# Mutational analysis of a nanobody designed against a PTS EIIB domain

The target is a PTS EIIB type-1 domain-containing protein from Bacillota.

Target sequence: MAYKELARKIVENVGGKENVRSVVHCITRLRFKLKDEGKANTEVLKNMDGVVTVMKSGGQYQVVIGNHVPDVFEAVVKEGGFETSTSQSPEDDSNDSDQSLLSRAIDTI

Starting nanobody, numbered sequentially along the chain: QLQLVESGGGLVQAGGSMRLSCAASRNIIDYTMGWHRQAPGKQRELVAKIFEQFTNYADSVKGRFTISRDNTKNTVYLQMNSLKVEDTAVYYCAARYGIYGPTYWGQGTQVTVSS

All structures and outcomes described here are computed predictions, and none has been measured experimentally.

## CDR3 and the target's Asn67–His68 loop

Tyr97His, in CDR3, leaves the nanobody's predicted hold on the target tighter than that of the starting sequence. The starting nanobody cannot be placed reliably on the target, whereas the variant adopts a pose with His97 just grazing target Asn67 and His68. Such faint contacts do not explain the gain. This variant becomes the parent sequence, on which further mutations are made and against which they are judged.

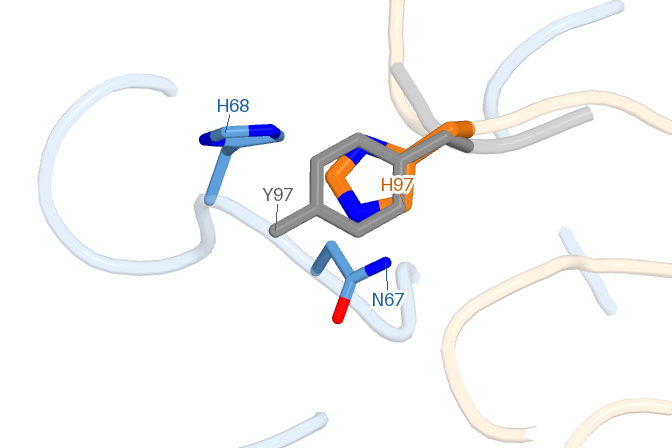
Tyr97His is shown with target Asn67 and His68, with the old side chain gray, the new one orange and target residues blue. Here and below, any dashes link polar atoms that lie close in one sampled model; the text counts only contacts that most of the models share.

## CDR2, its neighboring loops and the target's Lys46–Thr53 segment

With Lys49Leu, in CDR2, predicted binding weakens sharply. Lys49 donates hydrogen bonds to the backbone of target Lys46, Met48 and Val51 and rests against target Val52. Leucine keeps some hydrocarbon bulk but has no side-chain donor for backbone carbonyls, which probably explains why the variant has no dependable pose. Lys49 is retained.

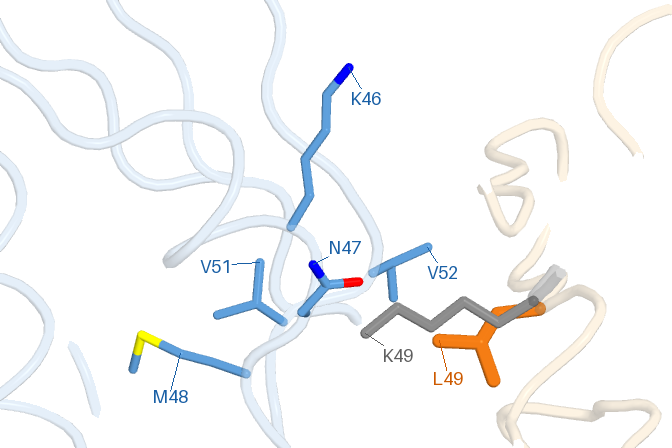
Lys49Leu is shown with target Lys46, Asn47, Met48, Val51 and Val52.

The Thr32Met/Arg96His variant is predicted to be a weaker binder than the parent sequence. Thr32 in CDR1 only brushes target Val52, and Arg96 in CDR3 only brushes target Asp49, yet the variant's placement becomes uncertain. These marginal contacts offer no clear cause, and neither mutation is carried forward.

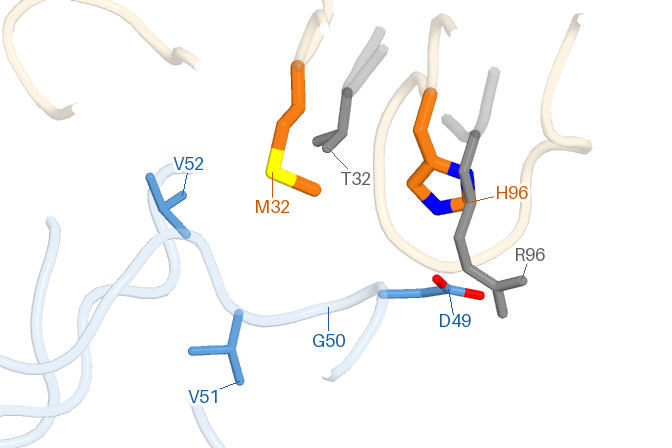
Thr32Met and Arg96His are shown with target Asp49, Gly50, Val51 and Val52.

In silico, the Asn56Asp variant's affinity declines relative to the parent sequence. Asn56 in CDR2 hydrogen-bonds to the backbone of target Lys46 and Val52 and lies against target Lys46 and Thr53. Aspartate has nearly the same shape, but no reliable pose emerges with it. The likely cause is the exchange of an amide, which both donates and accepts hydrogen bonds, for a charged group that only accepts them. Asn56 stays.

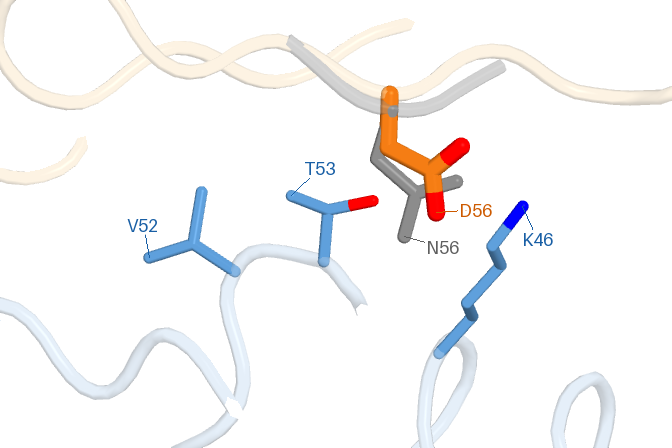
Asn56Asp is shown with target Lys46, Val52 and Thr53.

Together, Lys49Glu, Phe54Thr and Ile99Trp leave the modelled hold much looser than in the parent sequence. Glutamate cannot donate the hydrogen bonds that Lys49 makes to the target backbone. Threonine removes the CDR2 ring that sits against target Thr28, Arg29, Met55 and Val64, and tryptophan adds bulk where Ile99 of CDR3 meets target Tyr3 and Leu6. Any of these could account for the variant's lack of a settled pose, and all are discarded.

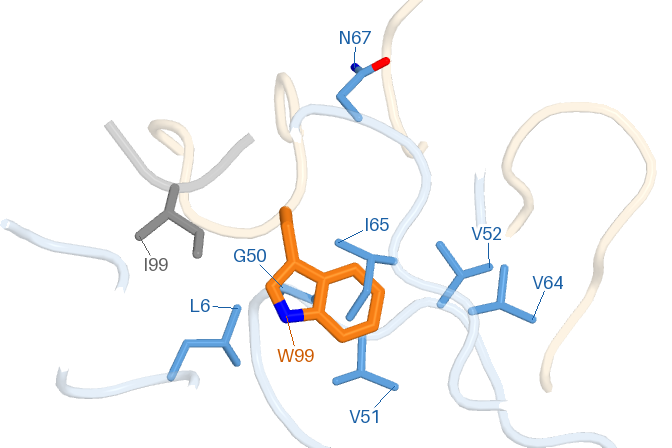
Ile99Trp, with the variant laid onto the parent's pose, is shown among target Leu6, Gly50, Val51, Val52, Val64, Ile65 and Asn67.

With Thr55Ser, Asn56Gln and Ile99Gln, computed binding weakens greatly, and the complex is no longer well defined. Thr55 has little contact to lose, only skimming target Thr53. The longer Gln56 may misplace the amide that reaches the backbone of target Lys46 and Val52, while Gln99 brings a polar group to the position that meets target Tyr3 and Leu6. These effects cannot be separated, and the parent sequence stands.

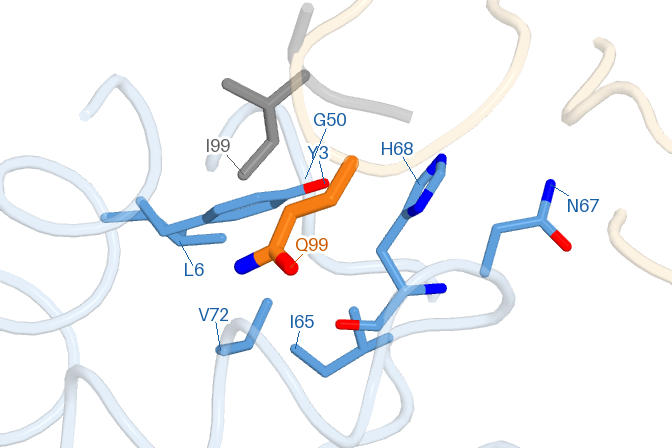
Ile99Gln, with the variant laid onto the parent's pose, is shown among target Tyr3, Leu6, Gly50, Ile65, Asn67, His68 and Val72.

The Glu52Arg/Arg96Ser variant is predicted to be a much stronger binder than the parent sequence. The direct contacts reveal little: Arg52 in CDR2 grazes target Thr28 as glutamate does, and Ser96 gives up the faint contact with target Asp49. However, the adjacent His97 now settles against target Asn67 and hydrogen-bonds to it through its own backbone. The benefit may therefore be indirect, through a better-seated CDR3. Neither mutation can be credited alone, and both enter the parent sequence.

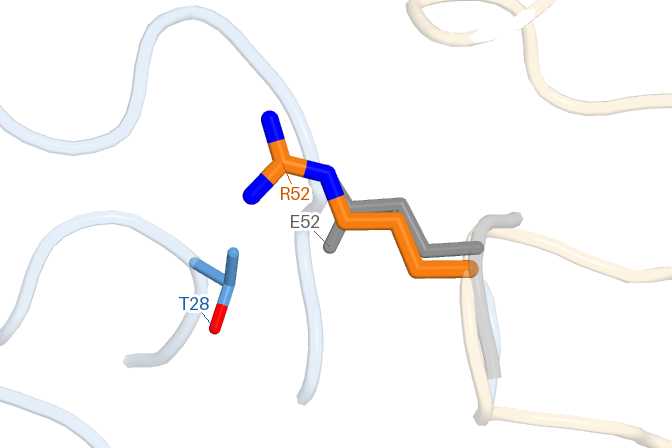
Glu52Arg is shown with target Thr28.

## CDR3 and the target's N-terminal region

The computed affinity of the His97Tyr/Tyr100Asp variant declines relative to the parent sequence. Tyr97 preserves the backbone hydrogen bond to target Asn67, but it merely leans on target His68, to which His97 hydrogen-bonds. Asp100 largely loses the contact that Tyr100 makes with target Ala2 and Tyr3. Either loss could contribute, and neither mutation is kept.

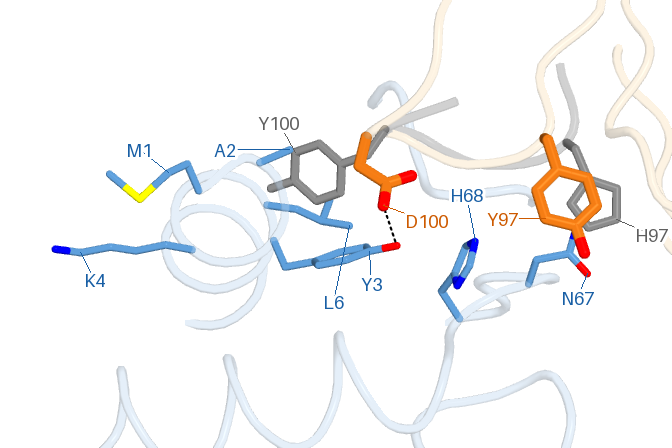
His97Tyr and Tyr100Asp are shown with target Met1 to Lys4, Leu6, Asn67 and His68.

Asn56Thr with Ile99Leu leaves the predicted hold looser. Thr56 keeps the hydrogen bond to the backbone of target Val52 and adds one to target Thr53, as does the backbone of binder Thr55. It loses the bond to the backbone of target Lys46, however. Leu99 still meets target Leu6 and Asp49 but no longer Tyr3. The new bonds apparently do not offset the losses, so Asn56 and Ile99 remain.

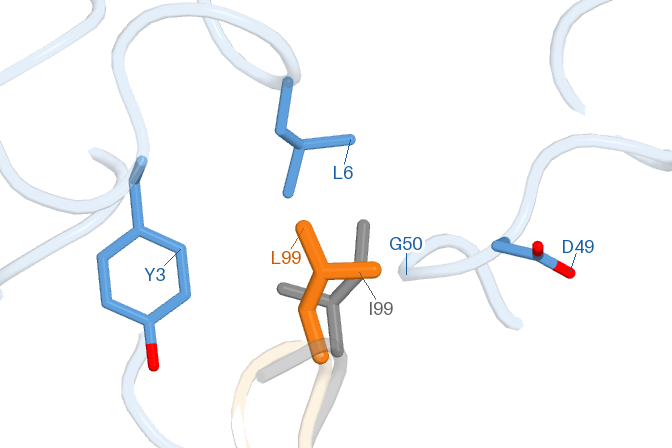
Ile99Leu is shown with target Tyr3, Leu6, Asp49 and Gly50.

With Phe54Pro and Tyr100Trp, modelled binding weakens severely, and the nanobody cannot be positioned with any certainty. Proline removes the ring lying against target Arg29, Met55 and Val64 and may distort the CDR2 backbone. Tryptophan enlarges the side chain beside target Ala2 and Tyr3. Their separate costs are unknown, and both are dropped.

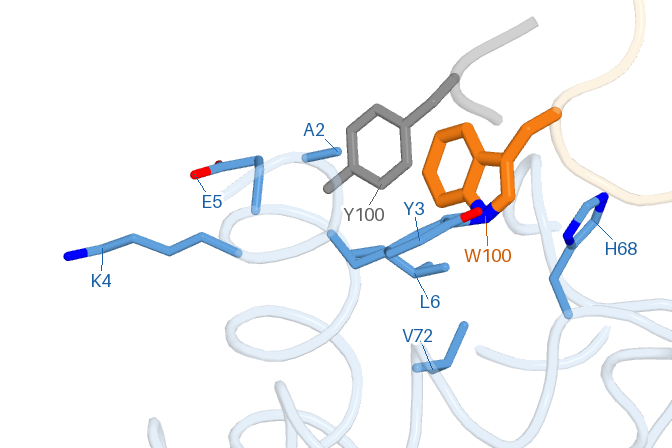
Tyr100Trp is shown with target Ala2 to Leu6, His68 and Val72.

The Gly98Val variant is expected to bind more weakly than the parent sequence. Gly98 scarcely reaches target His68, and valine gains contact with target Ile65. Yet binder His97 loses both its packing and its backbone hydrogen bond with target Asn67, suggesting that the added side chain shifts the loop. Glycine is retained.

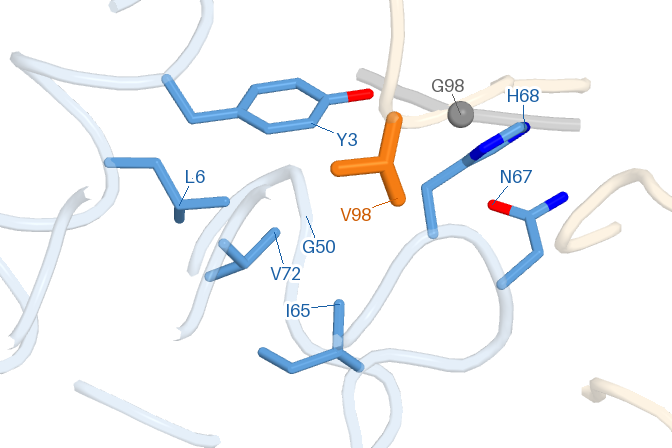
Gly98Val is shown with target Tyr3, Leu6, Gly50, Ile65, Asn67, His68 and Val72.

In silico, the Gly98Tyr variant's affinity falls far below that of the parent sequence. The new ring rests on target His68, but binder His97 again loses its packing against target Asn67. Both substitutions suggest that the loop depends on glycine's small size or backbone freedom, although the contacts do not explain why tyrosine costs more. The parent sequence is unchanged.

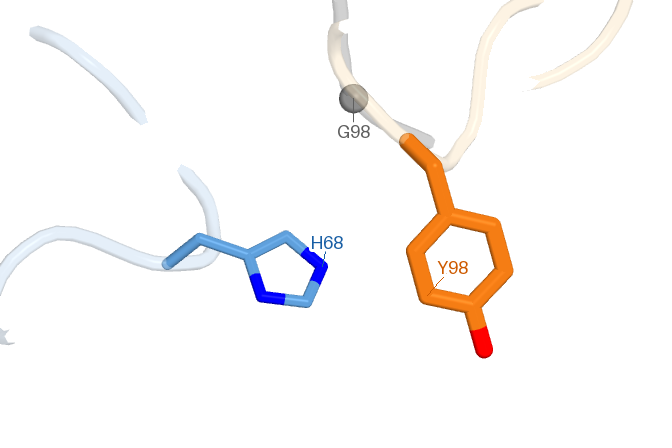
Gly98Tyr is shown with target His68.

## CDR2 and the surface around target Arg29

Gln53Arg, Phe54Tyr and Tyr100Arg together leave the predicted hold tighter. Gln53 has no consistent partner, whereas Arg53 forms a salt bridge with target Asp96, despite lying near the like charge of target Arg29. Tyr54 keeps the ring's contacts with target Arg29, Met55 and Val64 and, now bearing a hydroxyl, adds hydrogen bonds to target Thr28, Arg29 and Asp96. In CDR3, Arg100 retains contact with target Tyr3 but not Ala2. The new polar network plausibly helps, though this variant does not isolate it. All three mutations join the parent sequence.

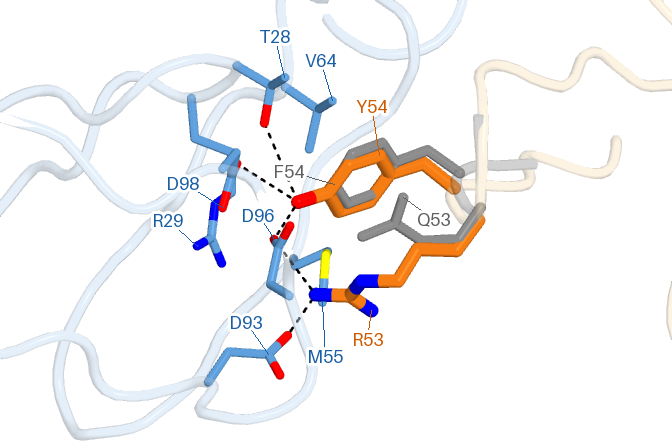
Gln53Arg and Phe54Tyr are shown with target Thr28, Arg29, Met55, Val64, Asp93, Asp96 and Asp98.

## Contacts around target Asn67, Tyr3 and Lys46

With Asp30Asn, in CDR1, predicted binding holds steady. Either residue hydrogen-bonds to target Asn67 through its own backbone, which may be why the side-chain charge matters little. A hydrogen bond gained between binder His97 and target His68 brings no evident advantage, and Asp30 stays.

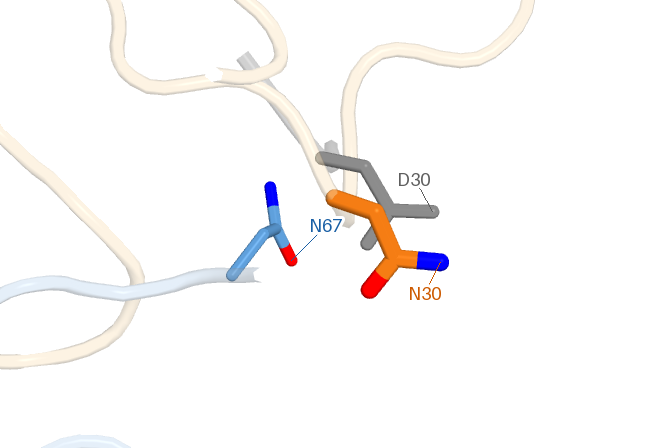
Asp30Asn is shown with target Asn67.

The His97Trp variant is about equal to the parent sequence in computed binding. Trp97 gives up histidine's contacts with target Asn67 and only skims target His68, while binder Arg100 loses its packing against target Tyr3. Meanwhile, binder Ile99 gains a backbone-to-backbone hydrogen bond with target Gly50, and binder Asp30 bonds to target Asn67 through its side chain instead of its backbone. The changes appear to cancel, and His97 is kept.

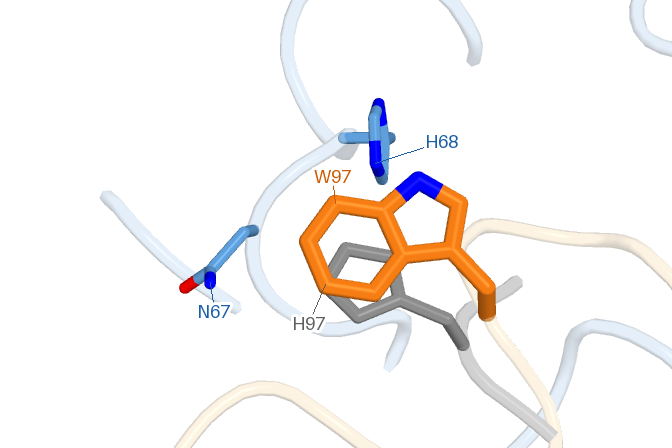
His97Trp is shown with target Asn67 and His68.

The modelled affinity of the Arg100Tyr variant declines relative to the parent sequence. Tyrosine contacts both Ala2 and Tyr3 of the target, whereas arginine contacts only Tyr3, so packing does not explain the result. This single reversion does indicate that arginine is preferred in the present background, perhaps for its charge or flexibility. Arg100 remains.

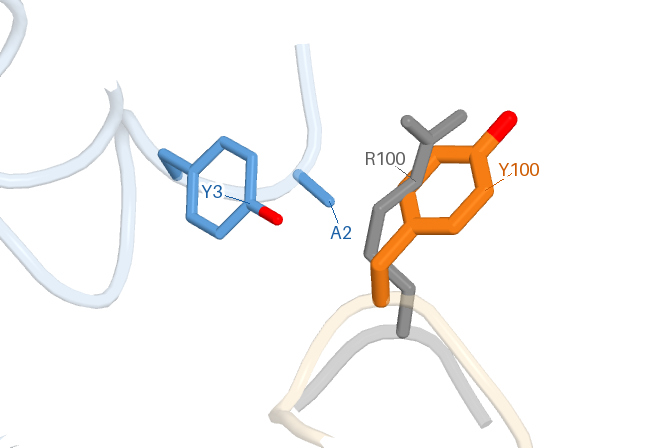
Arg100Tyr is shown with target Ala2 and Tyr3.

Asn56Glu with His97Phe leaves the predicted hold far looser, with no trustworthy pose. Glutamate replaces the amide that bonds to the backbone of target Lys46 and Val52 with a longer, charged side chain. Phenylalanine removes the polar ring beside target Asn67. Because Asn56Asp is harmful alone and His97Trp is tolerated, position 56 is the likelier cause, though it is not isolated here. Neither mutation is adopted.

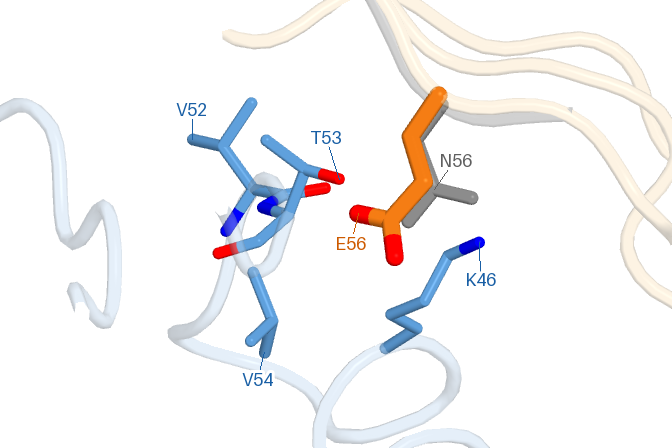
Asn56Glu, with the variant laid onto the parent's pose, is shown with target Lys46, Val52, Thr53 and Val54.

## The whole interface

The best design carries Glu52Arg, Gln53Arg, Phe54Tyr, Arg96Ser, Tyr97His and Tyr100Arg. It is predicted to bind far better than the starting nanobody, although its interface is modelled with only moderate confidence.

Final sequence: QLQLVESGGGLVQAGGSMRLSCAASRNIIDYTMGWHRQAPGKQRELVAKIFRRYTNYADSVKGRFTISRDNTKNTVYLQMNSLKVEDTAVYYCAASHGIRGPTYWGQGTQVTVSS

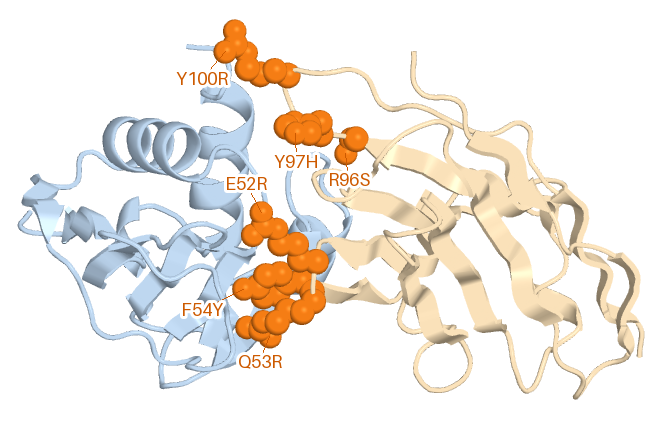
The final complex is shown with the target pale blue, the nanobody pale orange and side chains that differ from the start as orange spheres.

The predictions favor a binder whose CDR2 hydrogen-bonds to the target backbone between Lys46 and Val52, using lysine at position 49 and the short, neutral amide of asparagine at 56. They also favor an aromatic ring at 54 against target Arg29, Met55 and Val64. The best combination pairs Tyr54 with Arg53, both reaching target Asp96. Binder Phe51 lies against target Val52, Gly66 and Asn67, but its importance is untested.

In CDR3, the predictions favor histidine at 97 beside target Asn67, with tryptophan tolerated, followed by glycine at 98, isoleucine at 99 against target Tyr3 and Leu6, and arginine over tyrosine at 100. Arg52 and Ser96 are favored as a pair despite making little direct contact.

The changes to avoid, on these predictions, are removing the amine at binder position 49, placing an acid at 56 and adding bulk at 98, even when that bulk makes new contacts. Every variant that removes the ring at 54 or replaces Ile99 also fares worse, although always in company with other mutations.